# Fitting a nanobody to the helices and strand of YoeB

A surface that mixes hydrophobic side chains, charges of both signs and exposed backbone poses an awkward problem: a binder must cover the greasy parts without cutting polar groups off from both water and partners. The target here, the toxin YoeB from a Candidatus Uhrbacteria bacterium, presented such a surface across its helices and a neighbouring strand. All structures and binding outcomes below were computed, and none was measured.

Target sequence: MPPEILRITEKKHIIPYLEARQLMQQYEKVKAQLLSGDTFRTSFKELNPQNSGIWSFRINKQFRAHSIFNGNTLRVYKIDNHQ

Starting nanobody: QVQLQESGGGLVQPGGSLRLSCAASGSVSRILAMGWYRQAPGKQREQVATISSGGSTNYADSVKGRFTISRDNAKNTVYLQMNSLKPEDTAVYYCNAVIRVDGYYLERSWGQGTQVTVSS

Predicted structure:
Amino acid sequence: MPPEILRITEKKHIIPYLEARQLMQQYEKVKAQLLSGDTFRTSFKELNPQNSGIWSFRINKQFRAHSIFNGNTLRVYKIDNHQ
Amino acid sequence: QVQLQESGGGLVQPGGSLRLSCAASGSVSRILAMGWYRQAPGKQREQVATISSGGSTNYADSVKGRFTISRDNAKNTVYLQMNSLKPEDTAVYYCNAVIRVDGYYLERSWGQGTQVTVSS
Repeated sequence: MPPEILRITEKKHIIPYLEARQLMQQYEKVKAQLLSGDTFRTSFKELNPQNSGIWSFRINKQFRAHSIFNGNTLRVYKIDNHQ
Repeated sequence: QVQLQESGGGLVQPGGSLRLSCAASGSVSRILAMGWYRQAPGKQREQVATISSGGSTNYADSVKGRFTISRDNAKNTVYLQMNSLKPEDTAVYYCNAVIRVDGYYLERSWGQGTQVTVSS
């Protein structure tokens, strides 16, 4: 079980990247789902290899976020474009 | 700042019903979702039900079909209708809100909890 998510933060380039692609509304919705404990609808999962410490969640059908825990803070450091 | 006040907990026999209420006050326009969590003695806190400002709901598997979350926007209040209560539902029930704090930051705000005890 991952730590309970109490806060979500972003590396400085993440928000400009999302704004440029008009993804902020979808991203806010996904953050609210994660903070409400909904790991299923967001496809929140740890990436391979085992115990990588890297967690992925979907923003929409095309984009995923990659993140790392620091305690109960989930820090988003990369947006991945599924093509 | 958002304040949450729970009410409606109590003692009930198995098979009975309770309705929990959570009234939000303060900066209520910042609320994106509200919900109910519970914690039984010696167990981790678990999600019970959530409702977004857009009306989407989510339920833990253990309560589906028995519990219903609803919202009265005029009163800034969410409700948890709990039917067919079982001893396993005994816990402190906490109201929670996900709120927009500043720009794109979201945080969770918690109520003080209300005790629900299901016992013959």

Numbering runs sequentially along each chain, without an antibody scheme. At the start, the binder's CDR3 supplied most contacts: V98 and L106 lay against target A32 and L35, Y104 reached target E10, I15 and K31, and R100 and R108 paired with target E28 and E4, respectively. Each design made replacements in the binder and was compared with the baseline, the best sequence up to that point.

## 1. G54D

G54D, applied to the starting nanobody, yielded a tighter predicted binder. The CDR2 glycine had made no lasting contact, whereas aspartate formed a salt bridge with K29 on a target helix. Reaching this previously unused charge plausibly explained the gain, and D54 entered the baseline.

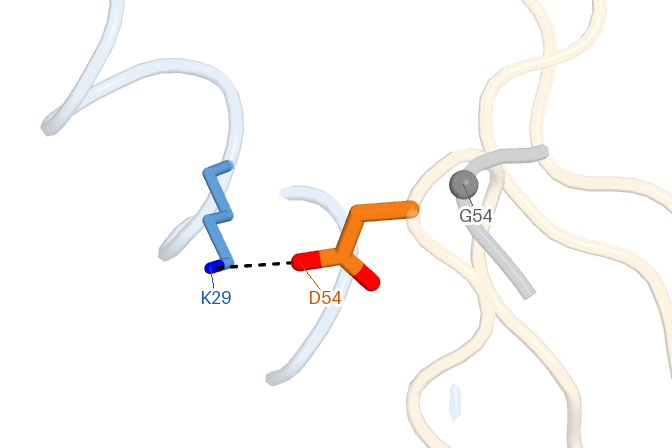
G54D beside target K29, with the old side chain gray, the new one orange and target residues blue, as in all close-ups. In every panel, a dashed line is a polar contact in that particular model; a bond that most other predictions lack is treated as absent in the text.

## 2. Y104E

With Y104E, modelled binding dropped sharply. In the baseline, this CDR3 tyrosine rested on target I15 and M24 and made a backbone hydrogen bond with K31. The glutamate variant could not be placed reliably, perhaps because a short, charged side chain was a poor cover for that hydrophobic pair.

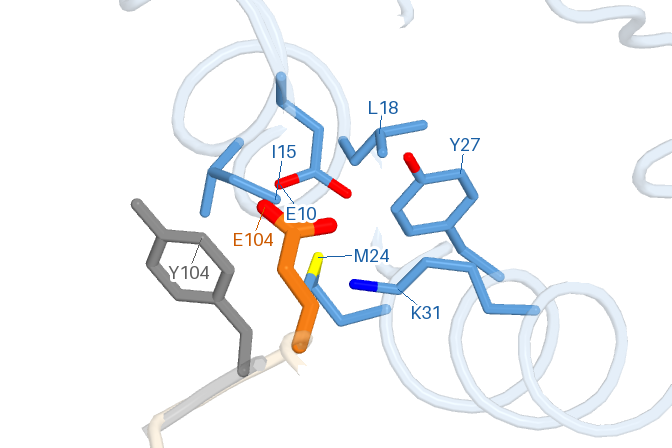
Y104E laid onto the earlier design's pose, with target E10, I15, M24 and K31.

## 3. Y104R

Y104R was likely very detrimental to binding. Arginine offered length and a flat end group in place of the ring on target I15 and M24, but no trustworthy complex emerged. Since the opposite charge fared no better, losing the tyrosine seemed the common cause.

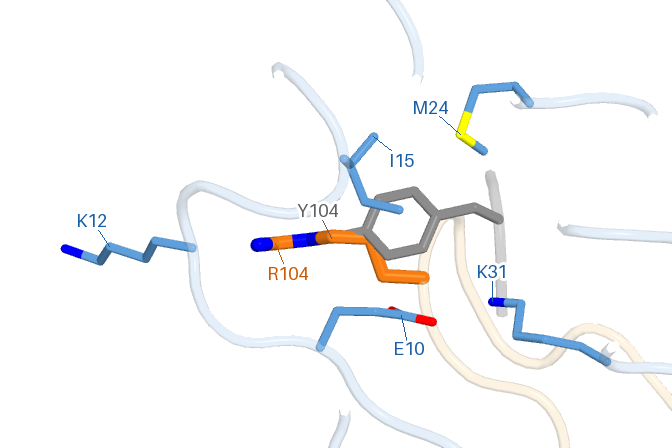
Y104R near target E10, K12, I15, M24 and K31.

## 4. N58Y

N58Y gave a much looser binder in the prediction. The CDR2 asparagine had lain against D38 in a target loop; with tyrosine, the binding arrangement became uncertain. A large ring may have crowded this polar spot.

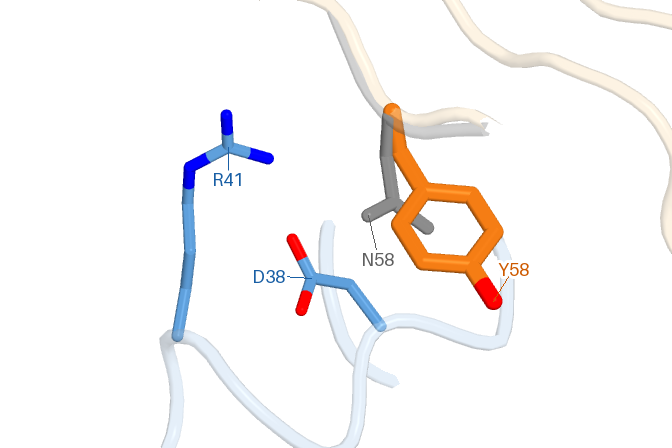
N58Y superimposed on the earlier design's pose, beside target D38 and R41.

## 5. T50E

On trying T50E, computed binding fell steeply. T50 in CDR2 had sat against target S36, and the variant found no convincing position on the target. Glutamate may have been too long, with its charge close to target D38.

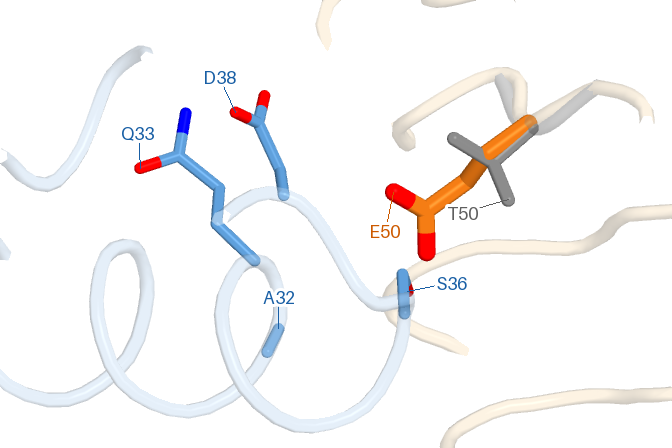
T50E overlaid on the earlier design's pose, with target A32, Q33, S36 and D38.

## 6. Y104K

Y104K was expected to harm binding severely, and again the complex was poorly defined. Lysine's flexible methylene chain apparently could not stand in for tyrosine on target I15 and M24. The baseline still carried only G54D.

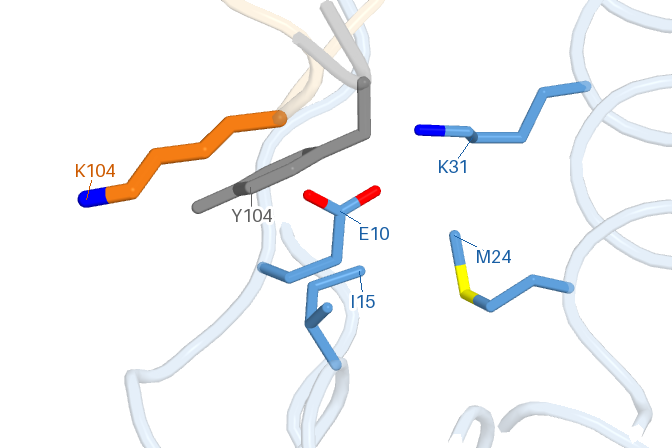
Y104K among target E10, I15, M24 and K31.

## 7. S56D/Y105T

Together, S56D/Y105T yielded a tighter modelled binder, and both were kept. Position 56 in CDR2 made no persistent contact before or after. In CDR3, Y105 had only grazed target I8, whereas T105 leaned on target R7.

The neighbours gained too: binder L106 formed a main-chain hydrogen bond with target I8, binder E107 met R7, and binder Y104 hydrogen-bonded to target E19. Threonine favors extended backbones and may have helped CDR3 align with the target strand, but neither replacement was tested alone, so the credit belonged to the pair.

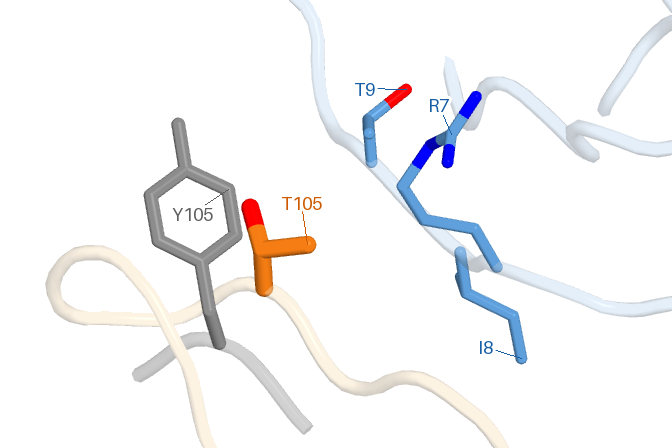
Y105T alongside target R7, I8 and T9.

## 8. R108L

With R108L, predicted binding rose. This CDR3 arginine had made a salt bridge with target E4 and hydrogen bonds to the backbones of I5 and L35. Leucine gave those up, keeping the main-chain hydrogen bond with target L6 and the packing against L6 and L35. Binder T50 also lost its packing against S36.

Fewer polar contacts thus accompanied a better result. Between two target leucines, a hydrophobic side chain probably avoided the cost of stripping water from a charge. L108 joined the baseline.

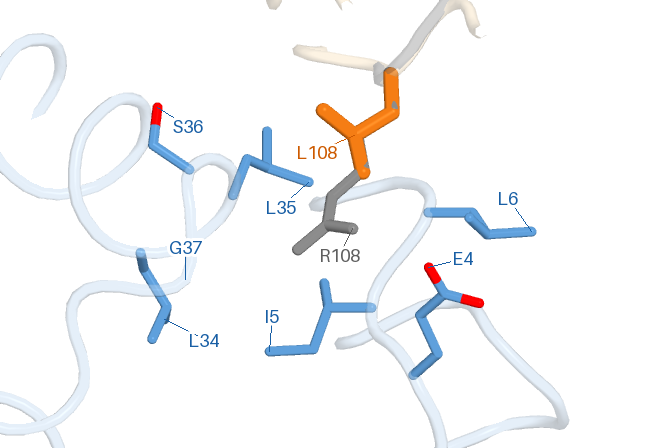
R108L with target E4, I5, L6, L35 and S36.

## 9. R100K

R100K was likely detrimental to binding and was not kept. Lysine preserved this CDR3 position's salt bridge with target E28 and even packed against it, so the contacts did not explain the decline. Arginine's broad guanidinium may simply have gripped the carboxylate better.

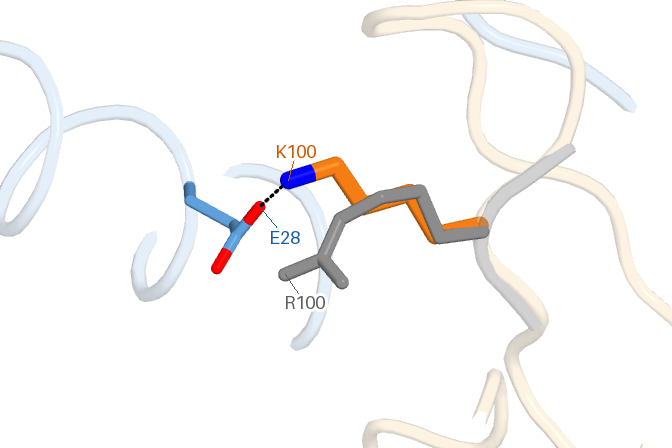
R100K facing target E28.

## 10. T50I/Y104W

The pair T50I/Y104W produced a far weaker predicted binder with no dependable placement. T50 had been only brushing target S36, while Y104 covered I15 and M24 and hydrogen-bonded with E19 and K31. Tryptophan enlarged the ring and removed the hydroxyl, and isoleucine removed another hydroxyl. Either replacement could have been responsible.

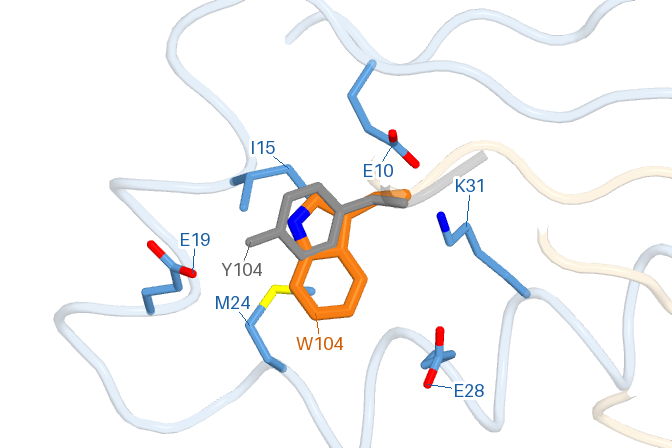
Y104W surrounded by target E10, I15, E19, M24, E28 and K31.

## 11. R100H

When R100H was tried, modelled binding plunged and the docking became unreliable. Histidine, shorter and mostly neutral, was poorly equipped to inherit the salt bridge with target E28. Together with the milder lysine result, this suggested that both charge and side-chain shape mattered.

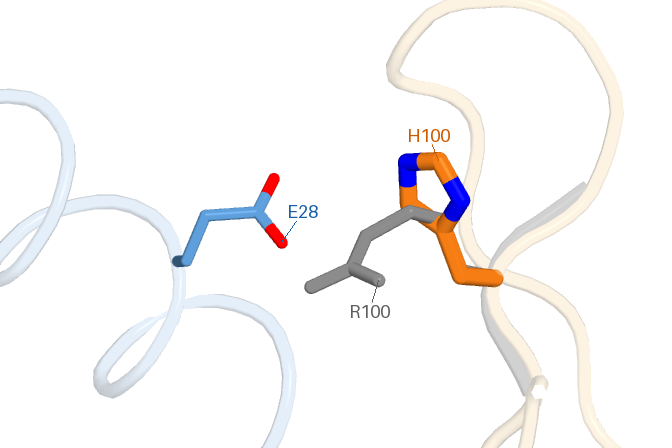
R100H near target E28.

## 12. L108T

L108T was predicted to be strongly detrimental. Threonine retained the main-chain hydrogen bond with target L6 and the contact with L35, but no longer packed against L6. The smaller, more polar side chain probably left this hydrophobic patch underfilled.

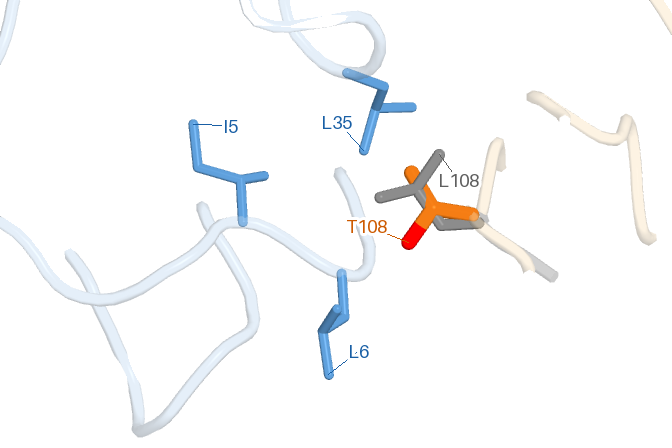
L108T next to target I5, L6 and L35.

## 13. R30S

R30S yielded a tighter binder by prediction and became part of the baseline. Neither arginine nor serine at this CDR1 position held a contact with the target, so the interface offered no direct explanation. An effect on loop shape or overall charge was possible.

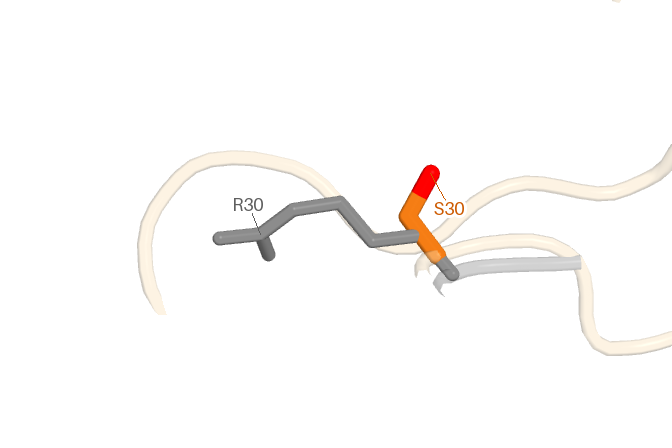
R30S, with no target residue close enough to draw.

## 14. D102E

With D102E, computed binding held about steady. Neither acid engaged the target from this CDR3 position, consistent with an extra methylene making little difference. The baseline kept D102.

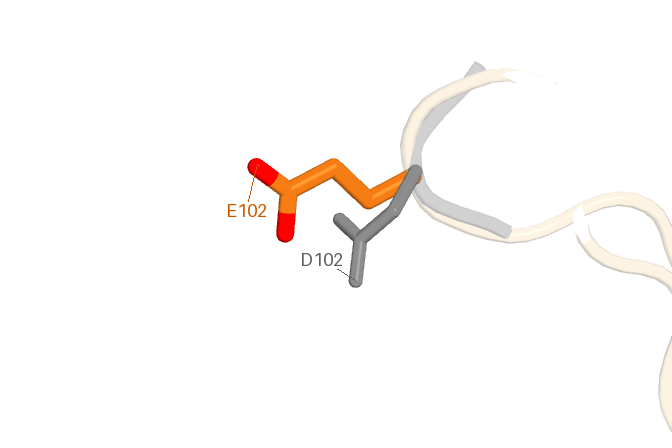
D102E, with no target residue within drawing range.

## 15. L108R

L108R was likely highly detrimental to binding. Restoring arginine recovered the salt bridge with target E4, a hydrogen bond to the backbone of L35 and binder T50's contact with S36, while the L6 and L35 packing persisted. However, binder W110 lost its hydrogen bond to E4. The result supported design 8: these polar contacts apparently did not repay placing a charge among leucines.

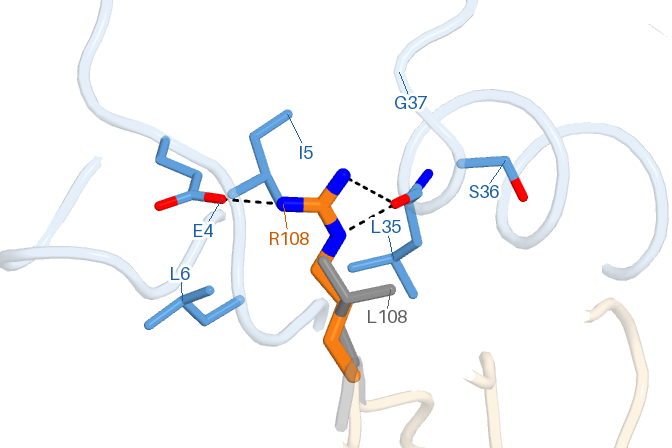
L108R with target E4, I5, L6, L35 and S36.

## 16. L32D

L32D gave a much looser predicted binder that could not be positioned with confidence. The CDR1 leucine had rested against target E28. Aspartate removed that nonpolar surface and probably set acid against acid, beside the salt bridge from binder R100.

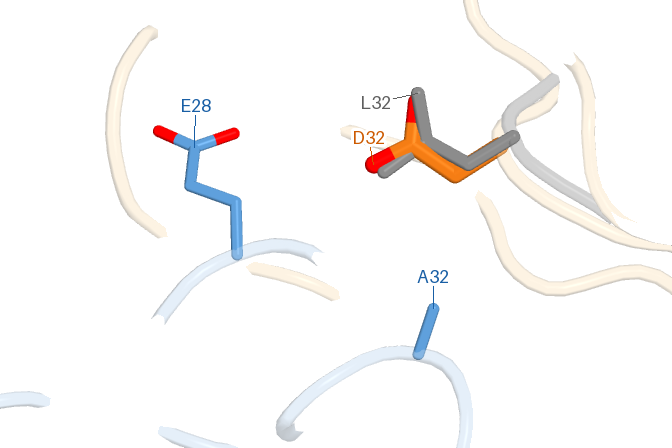
L32D close to target E28 and A32.

## 17. D56W

Modelled binding dropped with D56W, so aspartate stayed. D56 had scarcely reached target K29, whereas tryptophan spread over A32, Q33 and S36. Binder L32 and T50 gained packing on A32 and S36, and framework Y37 traded its S36 packing for a hydrogen bond to the backbone of target L35. Binder W110 lost its bond to E4. The added bulk may have shifted the interface unfavorably, or the negative charge may have been useful.

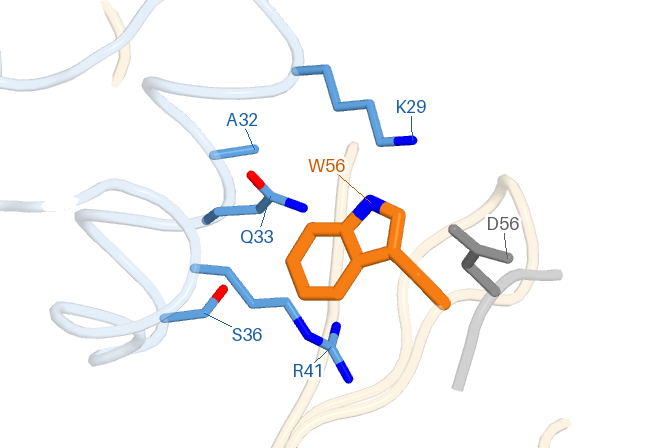
D56W against target K29, A32, Q33, S36 and R41.

## What the predictions favor

The best design was design 13, carrying R30S/G54D/S56D/Y105T/R108L. It had a confidently modelled interface and far better predicted binding than the start.

Final nanobody: QVQLQESGGGLVQPGGSLRLSCAASGSVSSILAMGWYRQAPGKQREQVATISSDGDTNYADSVKGRFTISRDNAKNTVYLQMNSLKPEDTAVYYCNAVIRVDGYTLELSWGQGTQVTVSS

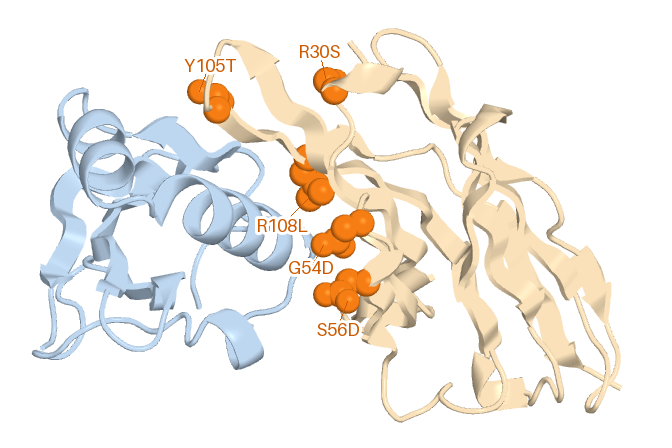
The final complex, with the target pale blue, the binder pale orange and side chains differing from the start as orange spheres.

The predictions favored an interface led by CDR3, with binder L106 and L108 pairing their backbones with target I8 and L6. Binder V98, L106 and L108 covered the hydrophobic patch of target L6, A32 and L35, and position 108 preferred leucine to threonine or arginine. Position 104 favored tyrosine, covering I15 and M24 while hydrogen-bonding to E19. Target E28 was best served by arginine at binder position 100, with nonpolar L32 alongside.

Around this core, binder T105 and E107 met target R7, framework R45 and W110 engaged E4, and framework Y37 and Q47 bonded to the backbone of S36. D54 and S30 were also favored, although D54's salt bridge was not among the final contacts and S30's benefit remained unexplained.

The models argued against charges at binder positions 104 and 108, acids at 32 and 50, and large aromatics at 56 and 58. They favored side chains matched to the local chemistry, even at the price of fewer contacts.